Recognition of a DUF6036 domain-containing protein by a nanobody

The starting design was a 117-residue nanobody that rested all three CDR loops, and some framework, on a DUF6036 domain-containing protein from Pseudomonadota. Every structure and binding effect described here was computed, and none was measured.

Target sequence: MRRDQLEHIIRAAADVTGEHEFIIIGSQAILGQYPNAPAPLLISREADLYPRHRPELSIEIEGSLGSGSRFDKTFTYHADGVSPTTATLPEGWERRLTKIQNPNTKGATGWCIDVHDIAIAKYVAGREKDQRYNKEL

Starting nanobody sequence: QVQLAESGGGLVQPGGSLRLSCSASGGISFKNDMGWYRQAPGKQRELVASISGIFAEITNYADSVKGRFTISRDNVEKRVYLEMNNLKPEDTAVYYCNAVFLNTNYWGQGTQVTVSS

The two are predicted to dock like this:
């Protein structure tokens, strides 16, 4: 996903929900820190996000902008409206967010998690899987 | 409105295989916690398998199905699957798809699986 496509999703999510601020947590959160990230890092066609102050409205994002939506069929990329509980993030992650807000987002704000917090969260998730498996043995 | 629908149940002989499918409508992401539960007559509903995670796929299985059942998901097609191999009479139950979003459980209507000769 390119940076301009992520900006489009932020704009569309604001339109759908009436909210102005979104947490961006998936692999495409890298576009906050690295707007011109190399193509191999941008393979995913989905952006994982939720409204910062009203996460219950993620269902509206998924319904209107998710996989199989009219948005997805039109543009060939989509949002993934997630719950804040779908990821365990390192302490202090909210202080390390990178802002996306410009004319292309029509003033709506995307808050991208730091790339190091993404890496740690992936490591922790892998360790939880191993731990649960070992308990079942 | 979030709605889940199961398919792929049926009658199968012991040692047989089935593939259950769950689809969703109404704006639920399959990156949330998803699972398969089952309920046999006169028994409590029990977890069979679960799958979750944005960053790494985390799966969990009931001891009674480990090595025989495999949960998977397709986030693009919005489907969760349960591959059931080497089926036994004790696997006979109604199988339910489950999703959890913000501490709310969503359930399908269930699909009957019967393992009998």

Numbering runs sequentially along each chain, without an antibody scheme. In CDR1, Lys31 formed salt bridges with the target's Glu46, Asp48 and Asp80. In CDR2, Phe55 lay against a largely nonpolar patch that included target Ile113, Ile118 and Ala121. CDR3 placed Phe101 and Leu102 by target Glu56, while framework Lys78 paired with target Glu62.

1. The first design carried F55L+A56V in CDR2. Phe55 had touched target Ala87, Leu89, Ile113, Ile118, Ala121 and Lys122, and Ala56 had touched target Ala125. The pair was predicted to be tolerated, without benefit, and was not kept. Leu55 met target Gly26, Ile118 and Lys122, while Val56 added contact with Lys122. The patch apparently did not require an aromatic ring.

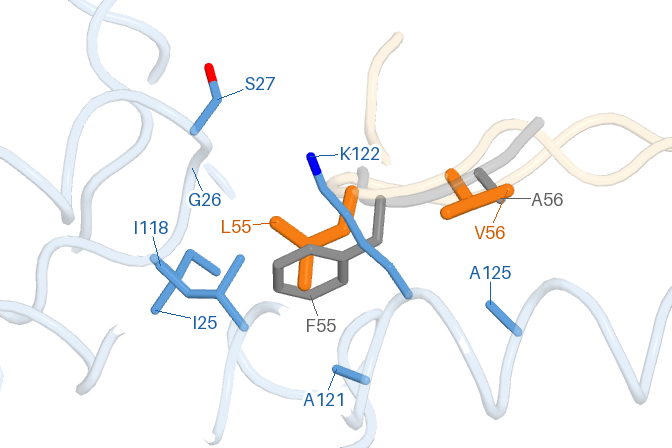
F55L+A56V near target Ile118, Ala121, Lys122 and Ala125, with old side chains gray, new ones orange and target residues blue. The close-ups each come from a single predicted structure, whose polar contacts are dashed; some don't hold up in repeat predictions, and the text doesn't count them.

2. D33E+I54V changed Asp33, which had no steady target contact, and Ile54, which packed against target Ile25, Val82 and Thr86. This was a better predicted binder and became the best design so far. Glu33 also stayed clear of the target, Val54 touched target Asp48 and Thr86, and the binder's Asn32 gained hydrogen bonds to target Ser83 and Thr86. A better seated CDR1 may have helped, but this comparison could not separate the mutations.

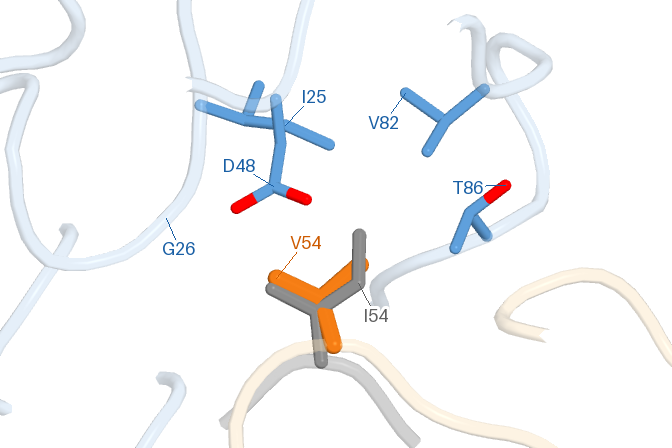
I54V beside target Ile25, Asp48, Val82 and Thr86.

3. A56R lengthened a small side chain that rested on target Ala125. Predicted binding was about the same, so Ala56 stayed. Arg56 touched target Ala125 and Gly126 but formed no salt bridge, suggesting room for a long side chain and little use for its charge.

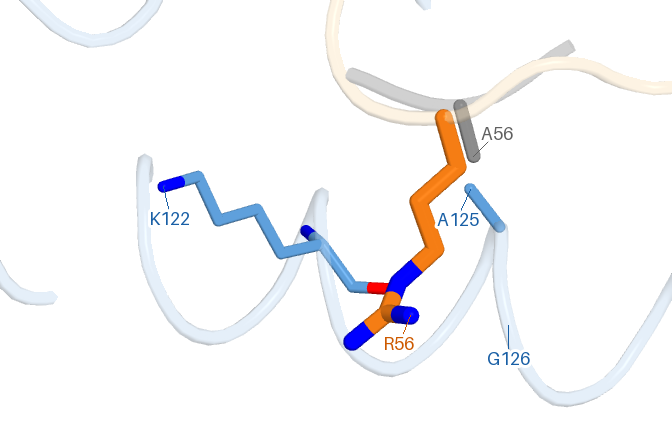
A56R near target Lys122, Ala125 and Gly126.

4. G53L+I58V altered Gly53, which grazed target Thr86, and Ile58, which lay on target Ala125 and Arg132. The design was far inferior by the score and was dropped. No reliable bound arrangement emerged. Leucine may have crowded a turn that needed glycine, although the shortening at position 58 could also have contributed.

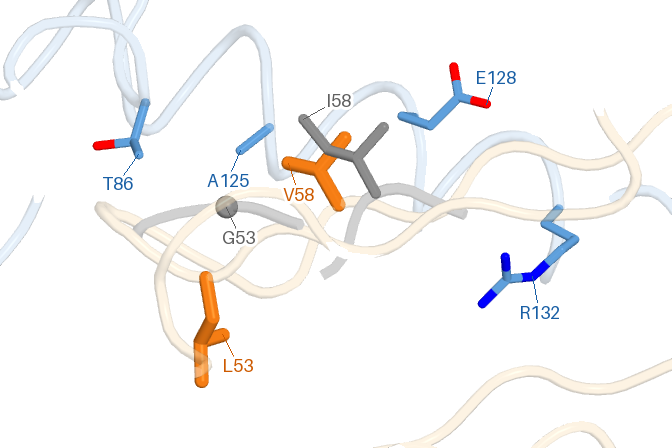
G53L+I58V with target Thr86, Ala125, Glu128 and Arg132.

5. In N32A+L102F, the binder gave up Asn32, hydrogen-bonded to target Ser83 and Thr86, and Leu102, packed against target Pro55, Glu56 and Ser83. The result was a poorer predicted binder and was set aside. Ala32 only brushed Thr86, whereas Phe102 kept the leucine's partners and added target Pro84. Lost hydrogen bonding was the likelier cause, though neither mutation was tested alone.

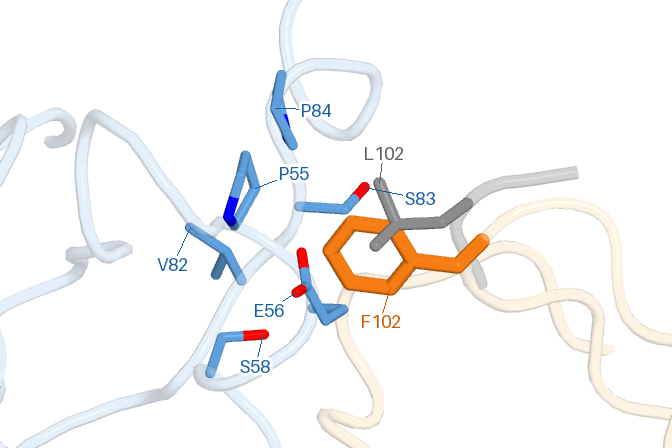
L102F beside target Pro55, Glu56, Ser83 and Pro84.

6. I28N+N32Q replaced Ile28, in slight contact with target Glu62, and lengthened the Asn32 amide that bonded to target Ser83 and Thr86. The combination was predicted to be highly damaging and was discarded. The complex could not be modelled with confidence. Glutamine may have overreached the asparagine's partners, or a polar residue at position 28 may have unsettled CDR1.

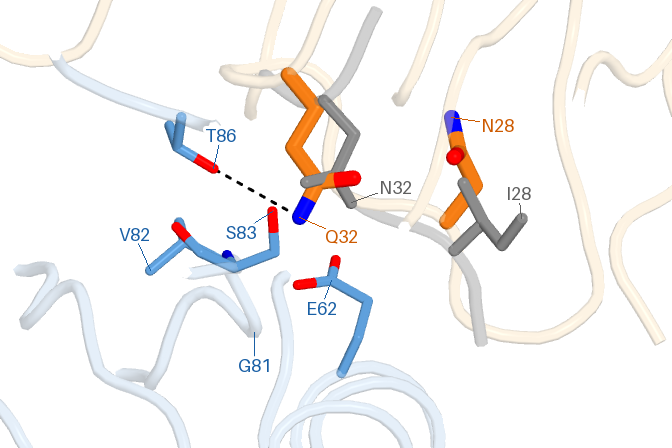
I28N+N32Q near target Glu62, Ser83 and Thr86.

7. V54I restored isoleucine where Val54 touched target Asp48 and Thr86. The score hardly moved, and valine was retained. Ile54 kept those contacts and also reached target Ile25 and Val82, so either branched side chain seemed to suit the site. This hinted that the gain in design 2 owed more to D33E, despite its lack of direct contact.

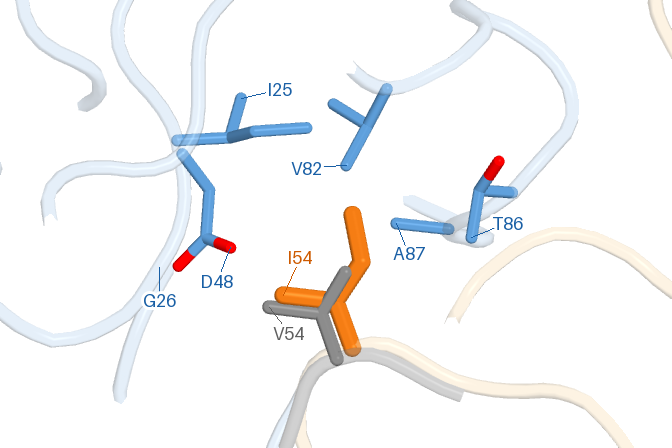
V54I among target Ile25, Asp48, Val82 and Thr86.

8. V100K introduced a positive charge at a CDR3 position with no steady target contact. The design was predicted to bind more tightly and became the best design so far. Lys100 made no lasting contact either, so the contacts did not explain the gain. An effect on loop shape, or distant attraction to the acidic surface, was possible.

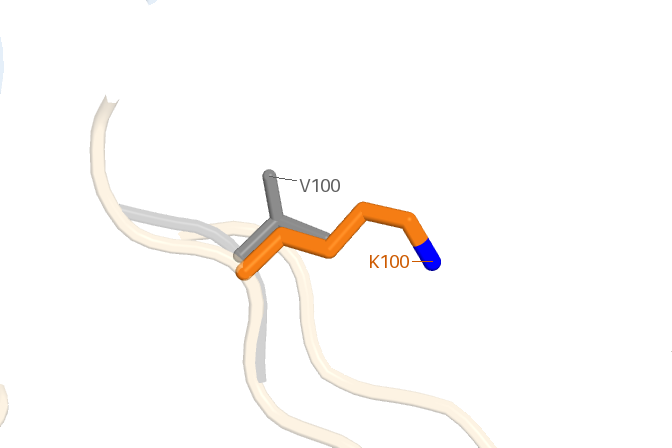
V100K, with no target residue close enough to be drawn.

9. G27V added a side chain where Gly27 had skimmed target Ile59, Glu62 and Gly63. Weaker binding was predicted, and glycine remained. Val27 packed against Ile59 and Gly63, but the binder's Asn32 lost a hydrogen bond to target Ser83. The added bulk or stiffness probably shifted CDR1, at a cost the new packing did not repay.

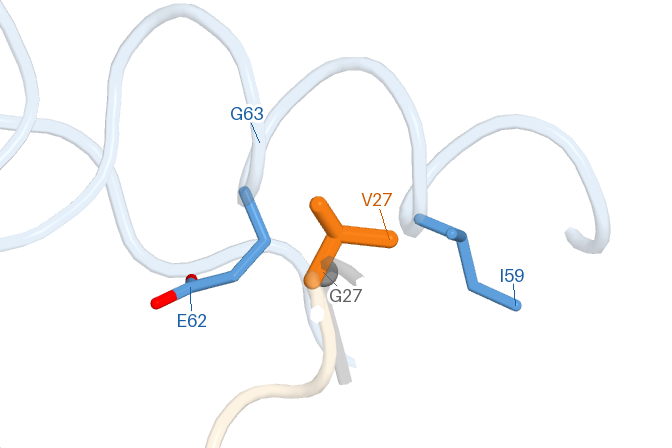
G27V facing target Ile59, Glu62 and Gly63.

10. F30L+F55L exchanged two phenylalanines for leucine. Phe30 had no steady target contact, while Phe55 touched target Gly26, Ala87, Ile118, Ala121 and Lys122. The pair was predicted to be advantageous and was carried into the best design so far. Leu30 remained out of contact. Leu55 kept all those partners except Ala87 and gained a backbone hydrogen bond to Lys122, and the binder's Val54 now reached target Val82. CDR2 may have settled more snugly, but F55L had brought no gain alongside A56V, so it could not be credited alone.

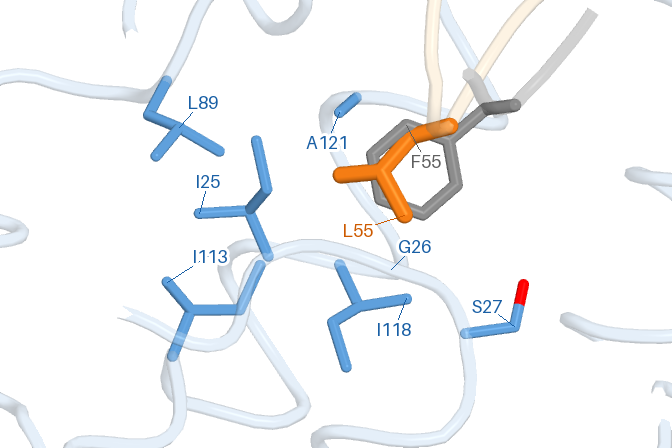
F55L near target Gly26, Leu89, Ile113, Ile118 and Ala121.

11. F101R put a charged side chain in place of the ring lying on target Glu56, Ile59 and Ser83. This proved a much poorer predicted binder, so Phe101 stayed. Arg101 touched Ile59 and hydrogen-bonded to target Ser58, but formed no salt bridge with Glu56. Despite the nearby acid, this surface seemed to favor a broad nonpolar face.

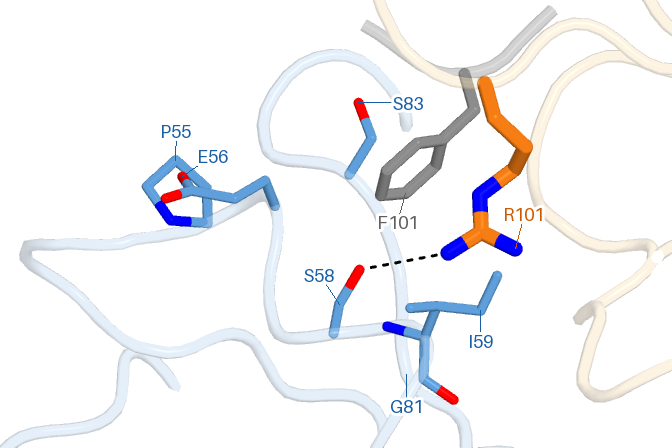
F101R near target Glu56, Ser58, Ile59 and Ser83.

12. S29R enlarged Ser29, which touched target Glu62 and hydrogen-bonded to target Asp80. The mutation was predicted to be severely damaging and was not adopted. The nanobody had no dependable placement on the target. A positive charge should complement these acids, so the likely trouble was arginine's size, together with loss of the serine hydroxyl.

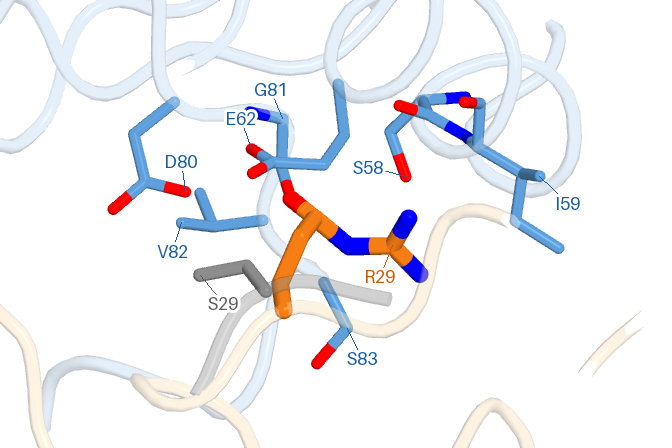
S29R near target Glu62, Asp80 and Val82.

13. S29E placed the opposite charge at the same serine, between target Glu62 and Asp80. The design was predicted to bind far more weakly, and Ser29 was kept. Glu29 pressed against both acids, trading a hydrogen bond for probable repulsion. Since long side chains of either charge fared badly, the site appeared to need a small, neutral hydrogen-bond donor.

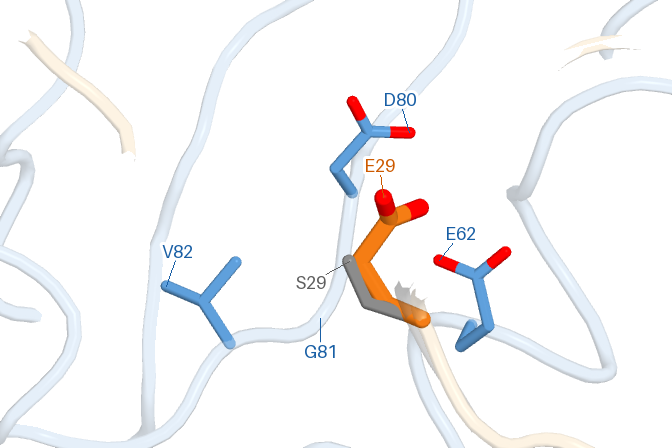
S29E beside target Glu62 and Asp80.

14. L55M+A56D changed Leu55, in contact with target Gly26, Ile118, Ala121 and Lys122, and Ala56, which lay on target Ala125. By the score it was greatly inferior, and it was abandoned. Met55 touched target Gly26, Ala87 and Ala121 but lost Ile118 and Lys122, while Asp56 hydrogen-bonded to target Thr88. The binder's Ser29 also lost its bond to target Asp80. CDR2 seemed to have slid from its seat, and either mutation could have been responsible.

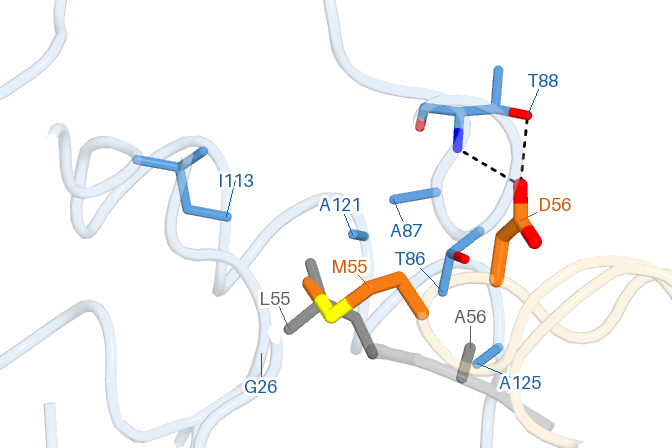
L55M+A56D near target Gly26, Ala87, Thr88, Ala121 and Ala125.

15. G27E+S29R altered Gly27, lightly touching target Ile59, Glu62 and Gly63, and Ser29, which met Glu62 and bonded to target Asp80. Much weaker binding was predicted, and neither mutation was kept. No trustworthy model of the complex resulted. S29R had done similar harm alone, so the effect of Glu27 remained unknown, beyond its failure to compensate.

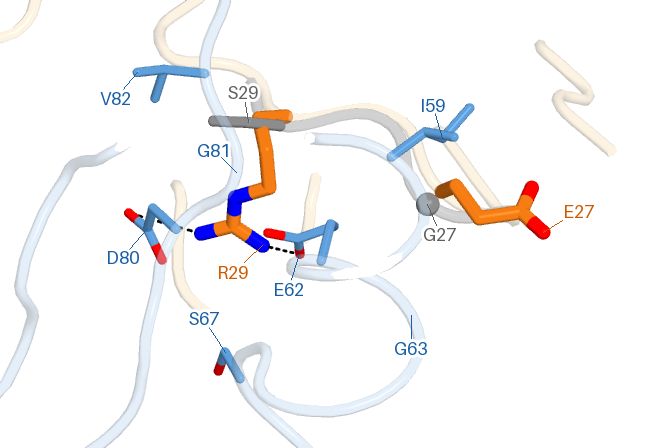
G27E+S29R near target Ile59, Glu62, Gly63 and Asp80.

The best design overall was design 10, which carried F30L+D33E+I54V+F55L+V100K. It was a far better predicted binder than the starting design, although its interface was modelled with only moderate confidence.

Final nanobody sequence: QVQLAESGGGLVQPGGSLRLSCSASGGISLKNEMGWYRQAPGKQRELVASISGVLAEITNYADSVKGRFTISRDNVEKRVYLEMNNLKPEDTAVYYCNAKFLNTNYWGQGTQVTVSS

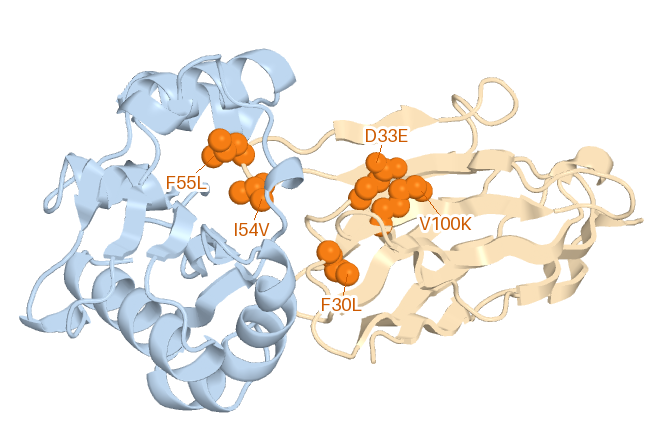
The final complex, with the target pale blue, the nanobody pale orange and side chains that differ from the start as orange spheres.

Against this target, the predictions favored a closely fitted, polar CDR1 flanked by nonpolar packing. The binder's small Ser29 served target Asp80, and its short Asn32 amide served target Ser83. Lys31 paired with target Glu46, Asp48 and Asp80, and Lys78 with target Glu62, though neither lysine was varied. Nonpolar contact came from valine or isoleucine at binder position 54 against target Val82 and Thr86, leucine or phenylalanine at 55 against target Ile118 and Ala121, and Phe101 against target Ile59. Position 56 accepted alanine, valine or arginine. Every improved design included a mutation without steady target contact, at 30, 33 or 100, for reasons that remained unclear.

The predictions disfavored long charged residues at binder position 29, arginine at 101 and valine in place of Gly27. On the weaker evidence of paired mutations, they also discouraged replacing Asn32 or Gly53, or combining methionine at 55 with aspartate at 56.